# A nanobody against a halobacterial RidA protein

The starting design is a 114-residue nanobody (VHH) that sits mainly against helices of its target, a RidA family protein from Halobacteria. All structures and outcomes here come from computational prediction, and none has been confirmed by experiment. Residues are numbered sequentially along each chain, without an antibody numbering scheme.

Target sequence: MKPIEPAGHSPPVPISPGVTHDDLLFVSGQVPQEPDSGRILGDDVETQTEAVLENLESVLNEADASLDDVVKTQVFLADIADFDGMNEAYETIVPEPYPARSAVEVGGLVGDILVEIEAIAVVDRD

Starting nanobody: QVQLVESGGGLVQAEGSLRLSCLVSGDAFNALIMGWYRQAPGKQREFVARILRAGGINYADSVRGRFTISKDNSKKTLYLQMGSLQPEDTAVYYCRLLYDEVYWGQGTQVTVSS

The binder's CDR1 rests on the target through L32, against P35, A51 and E54, and through I33, against E50 and E54. In CDR2, R50 forms a salt bridge with the target's E50, while the backbone from R53 to G56 hydrogen-bonds to the target's E54, E57 and N61. The binder's N58 and framework F47 meet the target's T92. From CDR3, R96 reaches the target's T47 and E50, L98 lies against L41, T47 and A51, and the D100 backbone bonds to R39.

Each mutant changes a binder residue in the working design, meaning the best design so far, and is judged against it.

## CDR1 and the CDR2 strands

Is L32->Y likely to gain or lose affinity for the target? It is predicted to lose a great deal. Leucine in this CDR1 position touches the target's P35, A51 and E54, whereas tyrosine finds no stable contact, and the binder's L98 also leaves A51. The larger ring apparently cannot settle among the neighbours it has in this design.

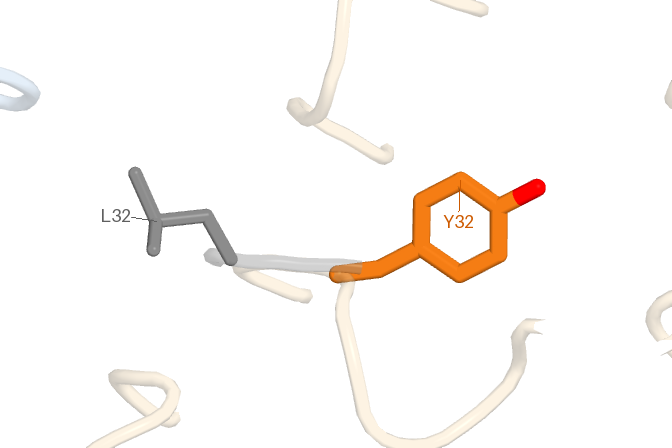
L32->Y, with the old binder overlaid on the new pose and the old side chain gray, the new one orange and no target residue (blue in the close-ups) near enough to draw. Here and below, any dashes link polar atoms that lie close in one sampled model; only those that persist from model to model count as bonds in the text.

Does the I33->K mutant hold the target more tightly? Seemingly not: its predicted grip is far looser. Isoleucine lies against the target's E50 and E54, and with lysine the binder cannot be placed reliably. A positive charge looks attractive beside glutamates, but the space may be too tight for a long, charged side chain.

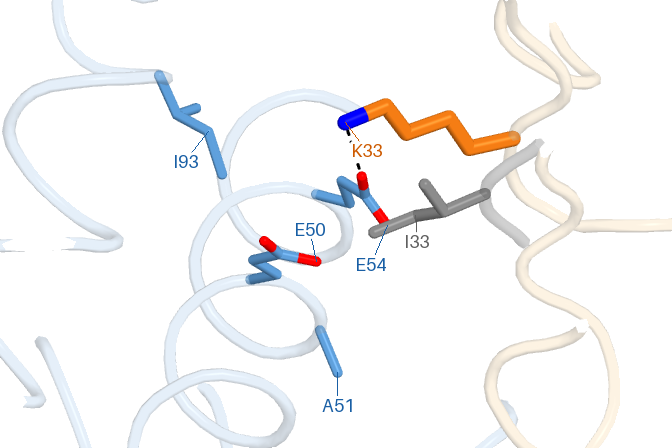
I33->K beside the target's E50, A51, E54 and I93.

Should N58->R bind worse than the working design? Yes, it is expected to bind much worse. The CDR2 asparagine hydrogen-bonds to the backbone of the target's T92 and nestles against T92 and I93. Arginine leaves the pose uncertain, perhaps because it is too long to reproduce that close fit.

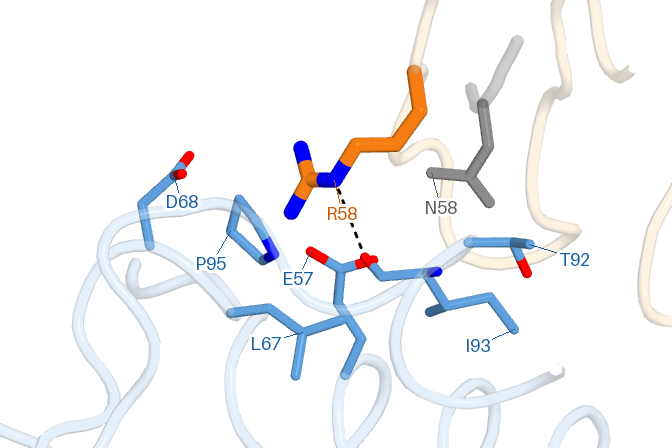
N58->R among the target's E57, L67, T92 and I93.

Does I33->T help, hurt or make no difference? It is predicted to be about neutral. Threonine gives up isoleucine's contact with the target's E54 but stays against E50 and hydrogen-bonds to it, and the binder's L98 now touches E50 too. The new bond may merely repay the cost of taking a hydroxyl out of water. The working design keeps isoleucine.

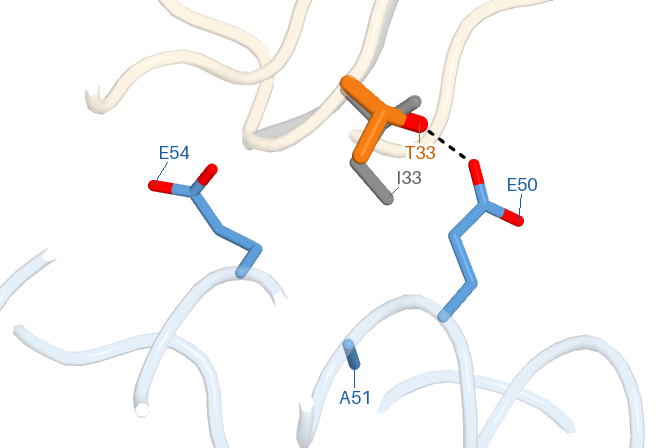
I33->T with the target's E50, A51 and E54.

Does R50->H reduce the binder's affinity? Yes, the computed affinity falls. Histidine touches the target's T92 and I93, but lacks arginine's salt bridge to E50 and hydrogen bond to T92. Elsewhere the binder's L32 leaves A51, I33 leaves E54, and R96 loses its bond to T47. Shorter and mostly uncharged, histidine probably cannot tie these target helices to the binder as arginine does.

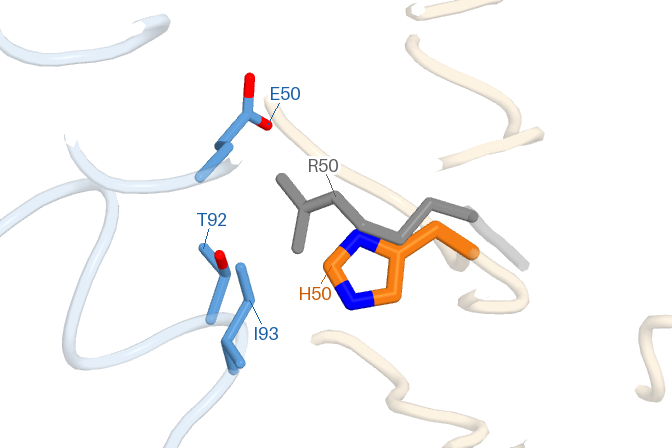
R50->H with the target's E50, T92 and I93.

Does I33->V reduce binding? No, predicted binding increases, and V33 enters the working design. Valine, a carbon smaller than isoleucine, stays against the target's E50 and no longer touches E54. It makes no new bond, so the contacts alone do not explain the gain. Taken with lysine and threonine, the result suggests a snug space that prefers a small, nonpolar side chain.

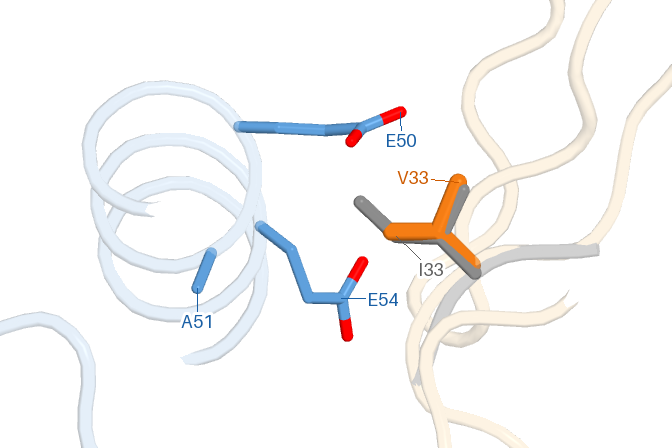
I33->V next to the target's E50, A51 and E54.

## The CDR2 turn

Is R53->L likely to gain or lose affinity? It is likely to lose some. In the working design's model, this arginine forms a salt bridge with E34 in a target loop. Leucine preserves the backbone hydrogen bond to the target's E54 but has no charge to offer E34, which may account for the loss.

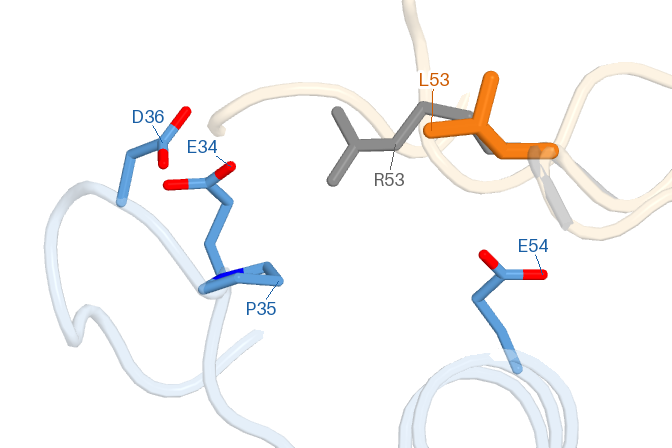
R53->L near the target's E34, P35, D36 and E54.

Does the G55->R mutant hold on more tightly? Seemingly not, as its modelled grip loosens. Glycine only grazes the target's E57, and arginine only grazes N61, while the neighbouring binder residue G56 loses its backbone bond to E57. Glycine allows backbone angles that other residues resist, so a side chain here may distort the turn.

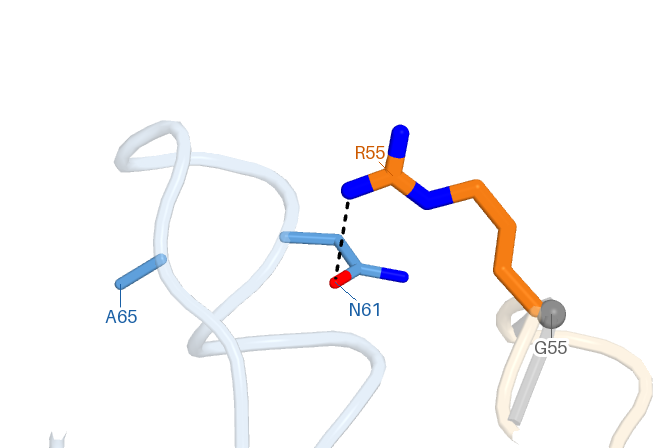
G55->R with the target's N61 and A65.

Should A54->R bind worse than the working design? Yes, far worse by prediction. The binder's alanine sits against the target's E57 and S58, with its backbone bonded to E54 and N61. Arginine still touches S58 and bonds to N61, but the backbone bonds from this residue and R53 to the target's E54 disappear, as does that from G56 to E57. Its bulk probably lifts the turn off the helix.

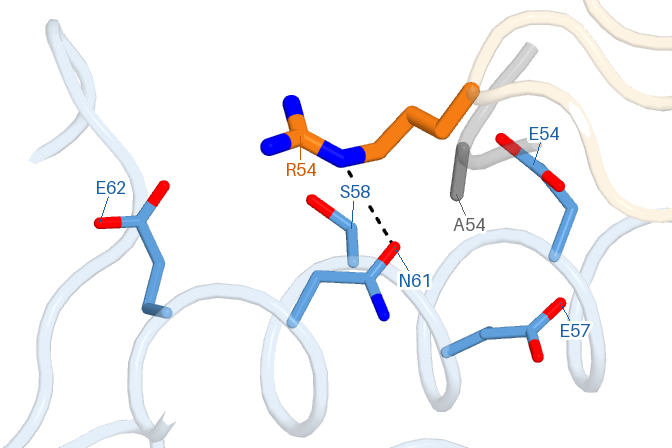
A54->R along the target's E54, E57, S58, N61 and E62.

## Around the rim of the interface

Does L32->A help, hurt or make no difference? It hurts predicted binding. In the working design, leucine contacts the target's P35, L41, A51 and E54, whereas alanine just brushes L41 and E54. The binder's R53 gains a salt bridge to E54, but that seems a poor exchange for the lost nonpolar packing.

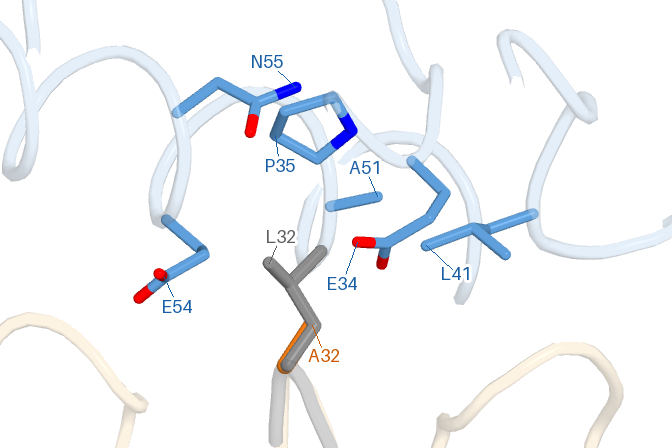
L32->A facing the target's E34, P35, L41, A51 and E54.

Does G55->T reduce affinity? Yes, it is expected to. Threonine hydrogen-bonds to the target's N61, which glycine did not, but the binder's A54 loses its own backbone bond to N61. As with arginine here, a neighbour's backbone bond is sacrificed, which again suggests that the turn needs glycine's flexibility.

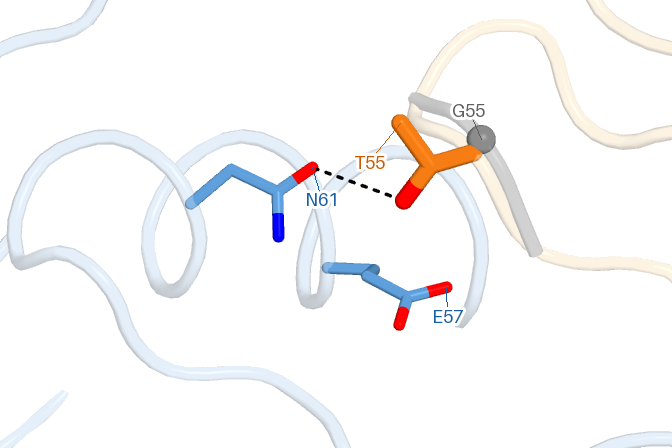
G55->T with the target's E57 and N61.

Does V102->F reduce binding? Yes, predicted binding drops sharply. This CDR3 valine only skims the target's T47, and phenylalanine does little more, skimming G42 and T47. The binder's N58 even gains a hydrogen bond to the target's I93 backbone. These contacts do not explain so large a loss.

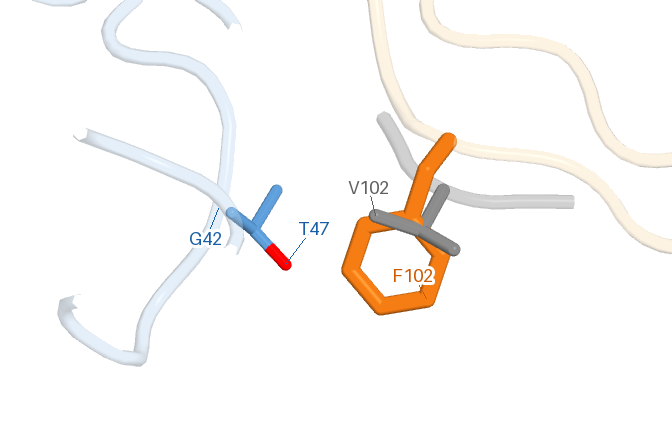
V102->F near the target's G42 and T47.

Is V102->N likely to gain or lose affinity? It is predicted to lose affinity. Asparagine makes the same faint contact with the target's T47 as valine, but the binder's R96 loses its hydrogen bond to T47 and L98 leaves A51. Since both an aromatic and a polar replacement fare poorly, valine may serve mainly to hold CDR3 in shape.

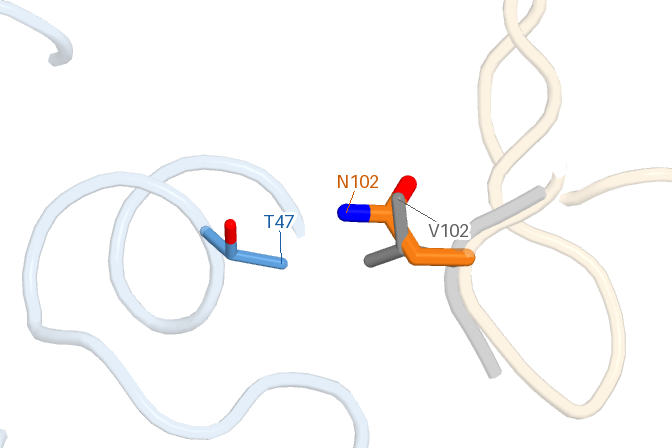
V102->N beside the target's T47.

Does L32->Y, now made alongside V33, hold the target more tightly? Seemingly yes: predicted binding improves, and Y32 joins the working design. Tyrosine keeps leucine's contacts with the target's P35, L41 and E54, gives up A51, and both touches and hydrogen-bonds to E34. The same mutation fared much worse beside I33, and position 33 is the only difference between the two mutants. The smaller valine may let CDR1 sit so that the ring fits.

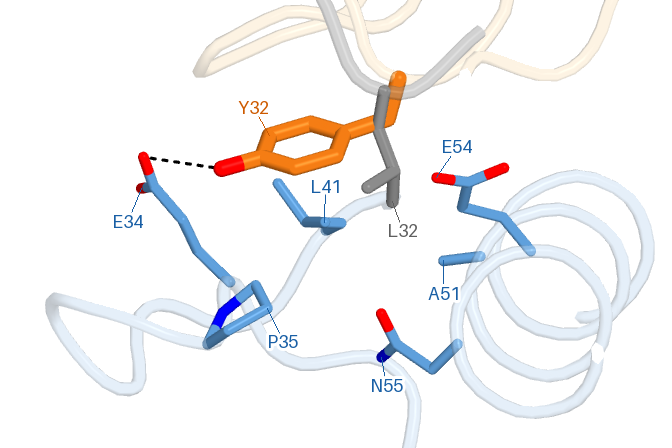
L32->Y among the target's E34, P35, L41, A51, E54 and N55.

## CDR2 and CDR3 along the acidic helix

Should R53->V bind worse than the working design? Yes, it should bind far worse, with no dependable pose predicted. Arginine's only steady contact is now its backbone bond to the target's E54, so a lost salt bridge cannot be the whole story. Like leucine, valine removes a positive charge near an acidic surface, and its branching close to the backbone may also strain the turn.

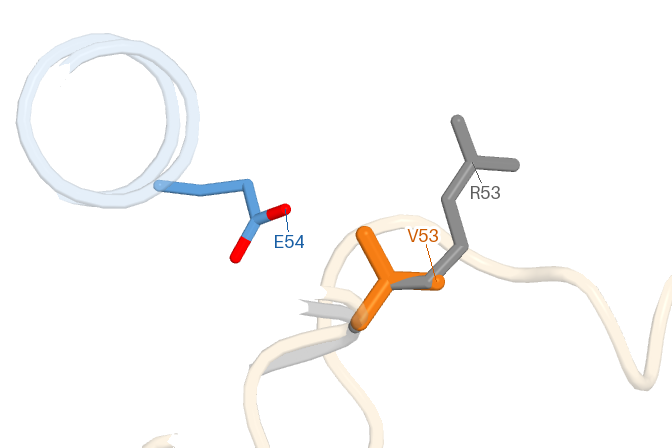
R53->V with the target's E54.

Does G56->D help, hurt or make no difference? It hurts badly in the prediction. Glycine's backbone bond to the target's E57 gives way to an aspartate close to that glutamate, where the negative charges probably repel. The binder's Y32 also switches its hydrogen bond from the target's E34 to N55, and A54 slips off S58.

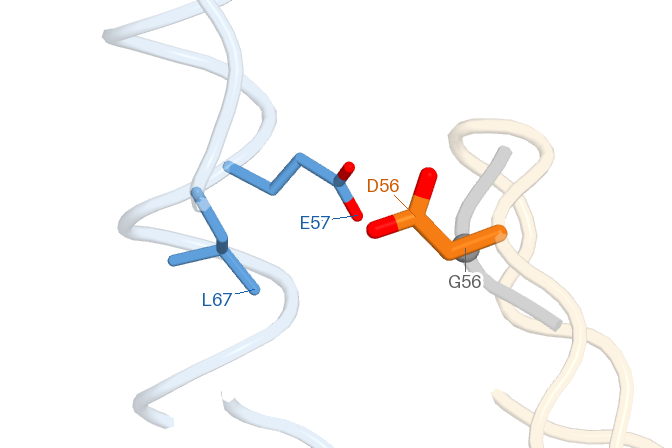
G56->D near the target's E57 and L67.

Does G56->S reduce affinity? No, it raises the computed affinity, and S56 is carried forward. Serine keeps the backbone bond to the target's E57 and adds a side-chain hydrogen bond to it, although the binder's A54 loses contact with S58. The contrast with aspartate suggests that a small side chain is welcome here if it can donate a hydrogen bond to the carboxylate.

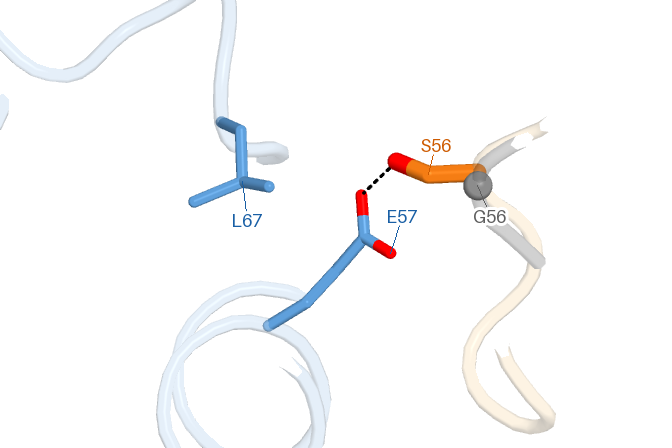
G56->S beside the target's E57 and L67.

Does L52->Y reduce binding? Yes, a large reduction is predicted. The CDR2 leucine rests on the target's E54, and with tyrosine no convincing pose emerges. There is probably too little room for the ring between the binder and this helix.

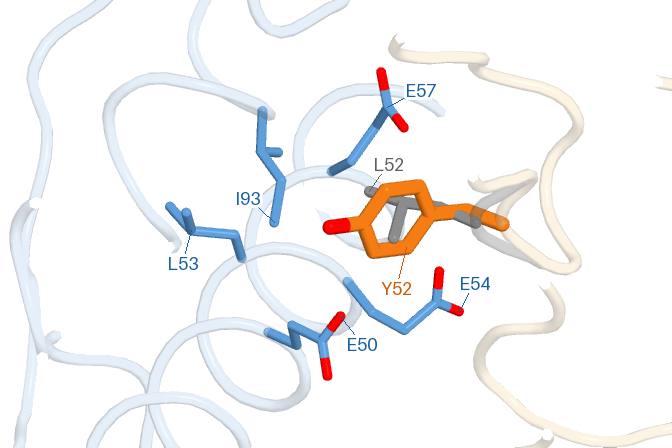
L52->Y, with the mutant overlaid on the earlier design's pose, among the target's E50, L53, E54, E57 and I93.

Is R96->Y likely to gain or lose affinity? It is likely to lose a great deal. The CDR3 arginine forms a salt bridge with the target's E50 and a hydrogen bond with T47. Tyrosine touches and hydrogen-bonds to E50, and the binder's Y37 gains a bond to it too, but the salt bridge and the T47 bond are gone. Neutral hydroxyls appear to be weak substitutes for a positive charge here.

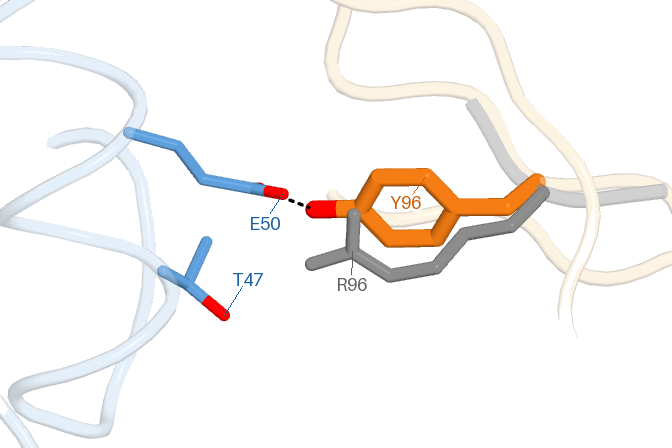
R96->Y with the target's T47 and E50.

## The resulting interface

The best design carries L32->Y/I33->V/G56->S. It has a confidently modelled interface and is predicted to bind far better than the starting nanobody.

Final nanobody: QVQLVESGGGLVQAEGSLRLSCLVSGDAFNAYVMGWYRQAPGKQREFVARILRAGSINYADSVRGRFTISKDNSKKTLYLQMGSLQPEDTAVYYCRLLYDEVYWGQGTQVTVSS

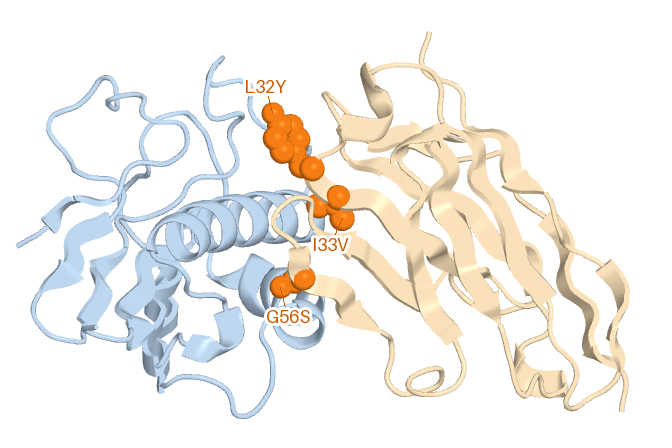
The whole final complex, with the target pale blue, the binder pale orange and the side chains that differ from the start shown as orange spheres.

## What this target wants from a binder

The predictions favor a binder that follows the target's acidic helix through E50, E54 and E57. They favor arginines at binder positions 50 and 96 to pair with the target's E50, with a small, nonpolar valine at 33 against the same residue. With that valine in place, tyrosine at 32 is preferred for covering the target's P35 and L41 and bonding to E34.

In CDR2, the models favor leucine at 52, arginine at 53, a small alanine at 54 and glycine at 55, an arrangement that presents backbone to the target's E54 and N61. Serine at 56 supplies a donor for E57, and asparagine at 58 fits against the T92 backbone. In CDR3, valine is preferred at 102 despite its slight contact. The binder's F47 and L98 also pack against the target, but no mutant tests them.

The predictions argue against extra bulk at binder positions 33, 52, 54 and 58, a negative charge beside the target's E57, and exchanging the arginines for neutral residues. Adding positive charge brings no predicted benefit at 33, 54, 55 or 58, acidic though the surface is. Finally, they favor judging each side chain together with its neighbours, since tyrosine at 32 is a large predicted loss beside isoleucine and a predicted gain beside valine.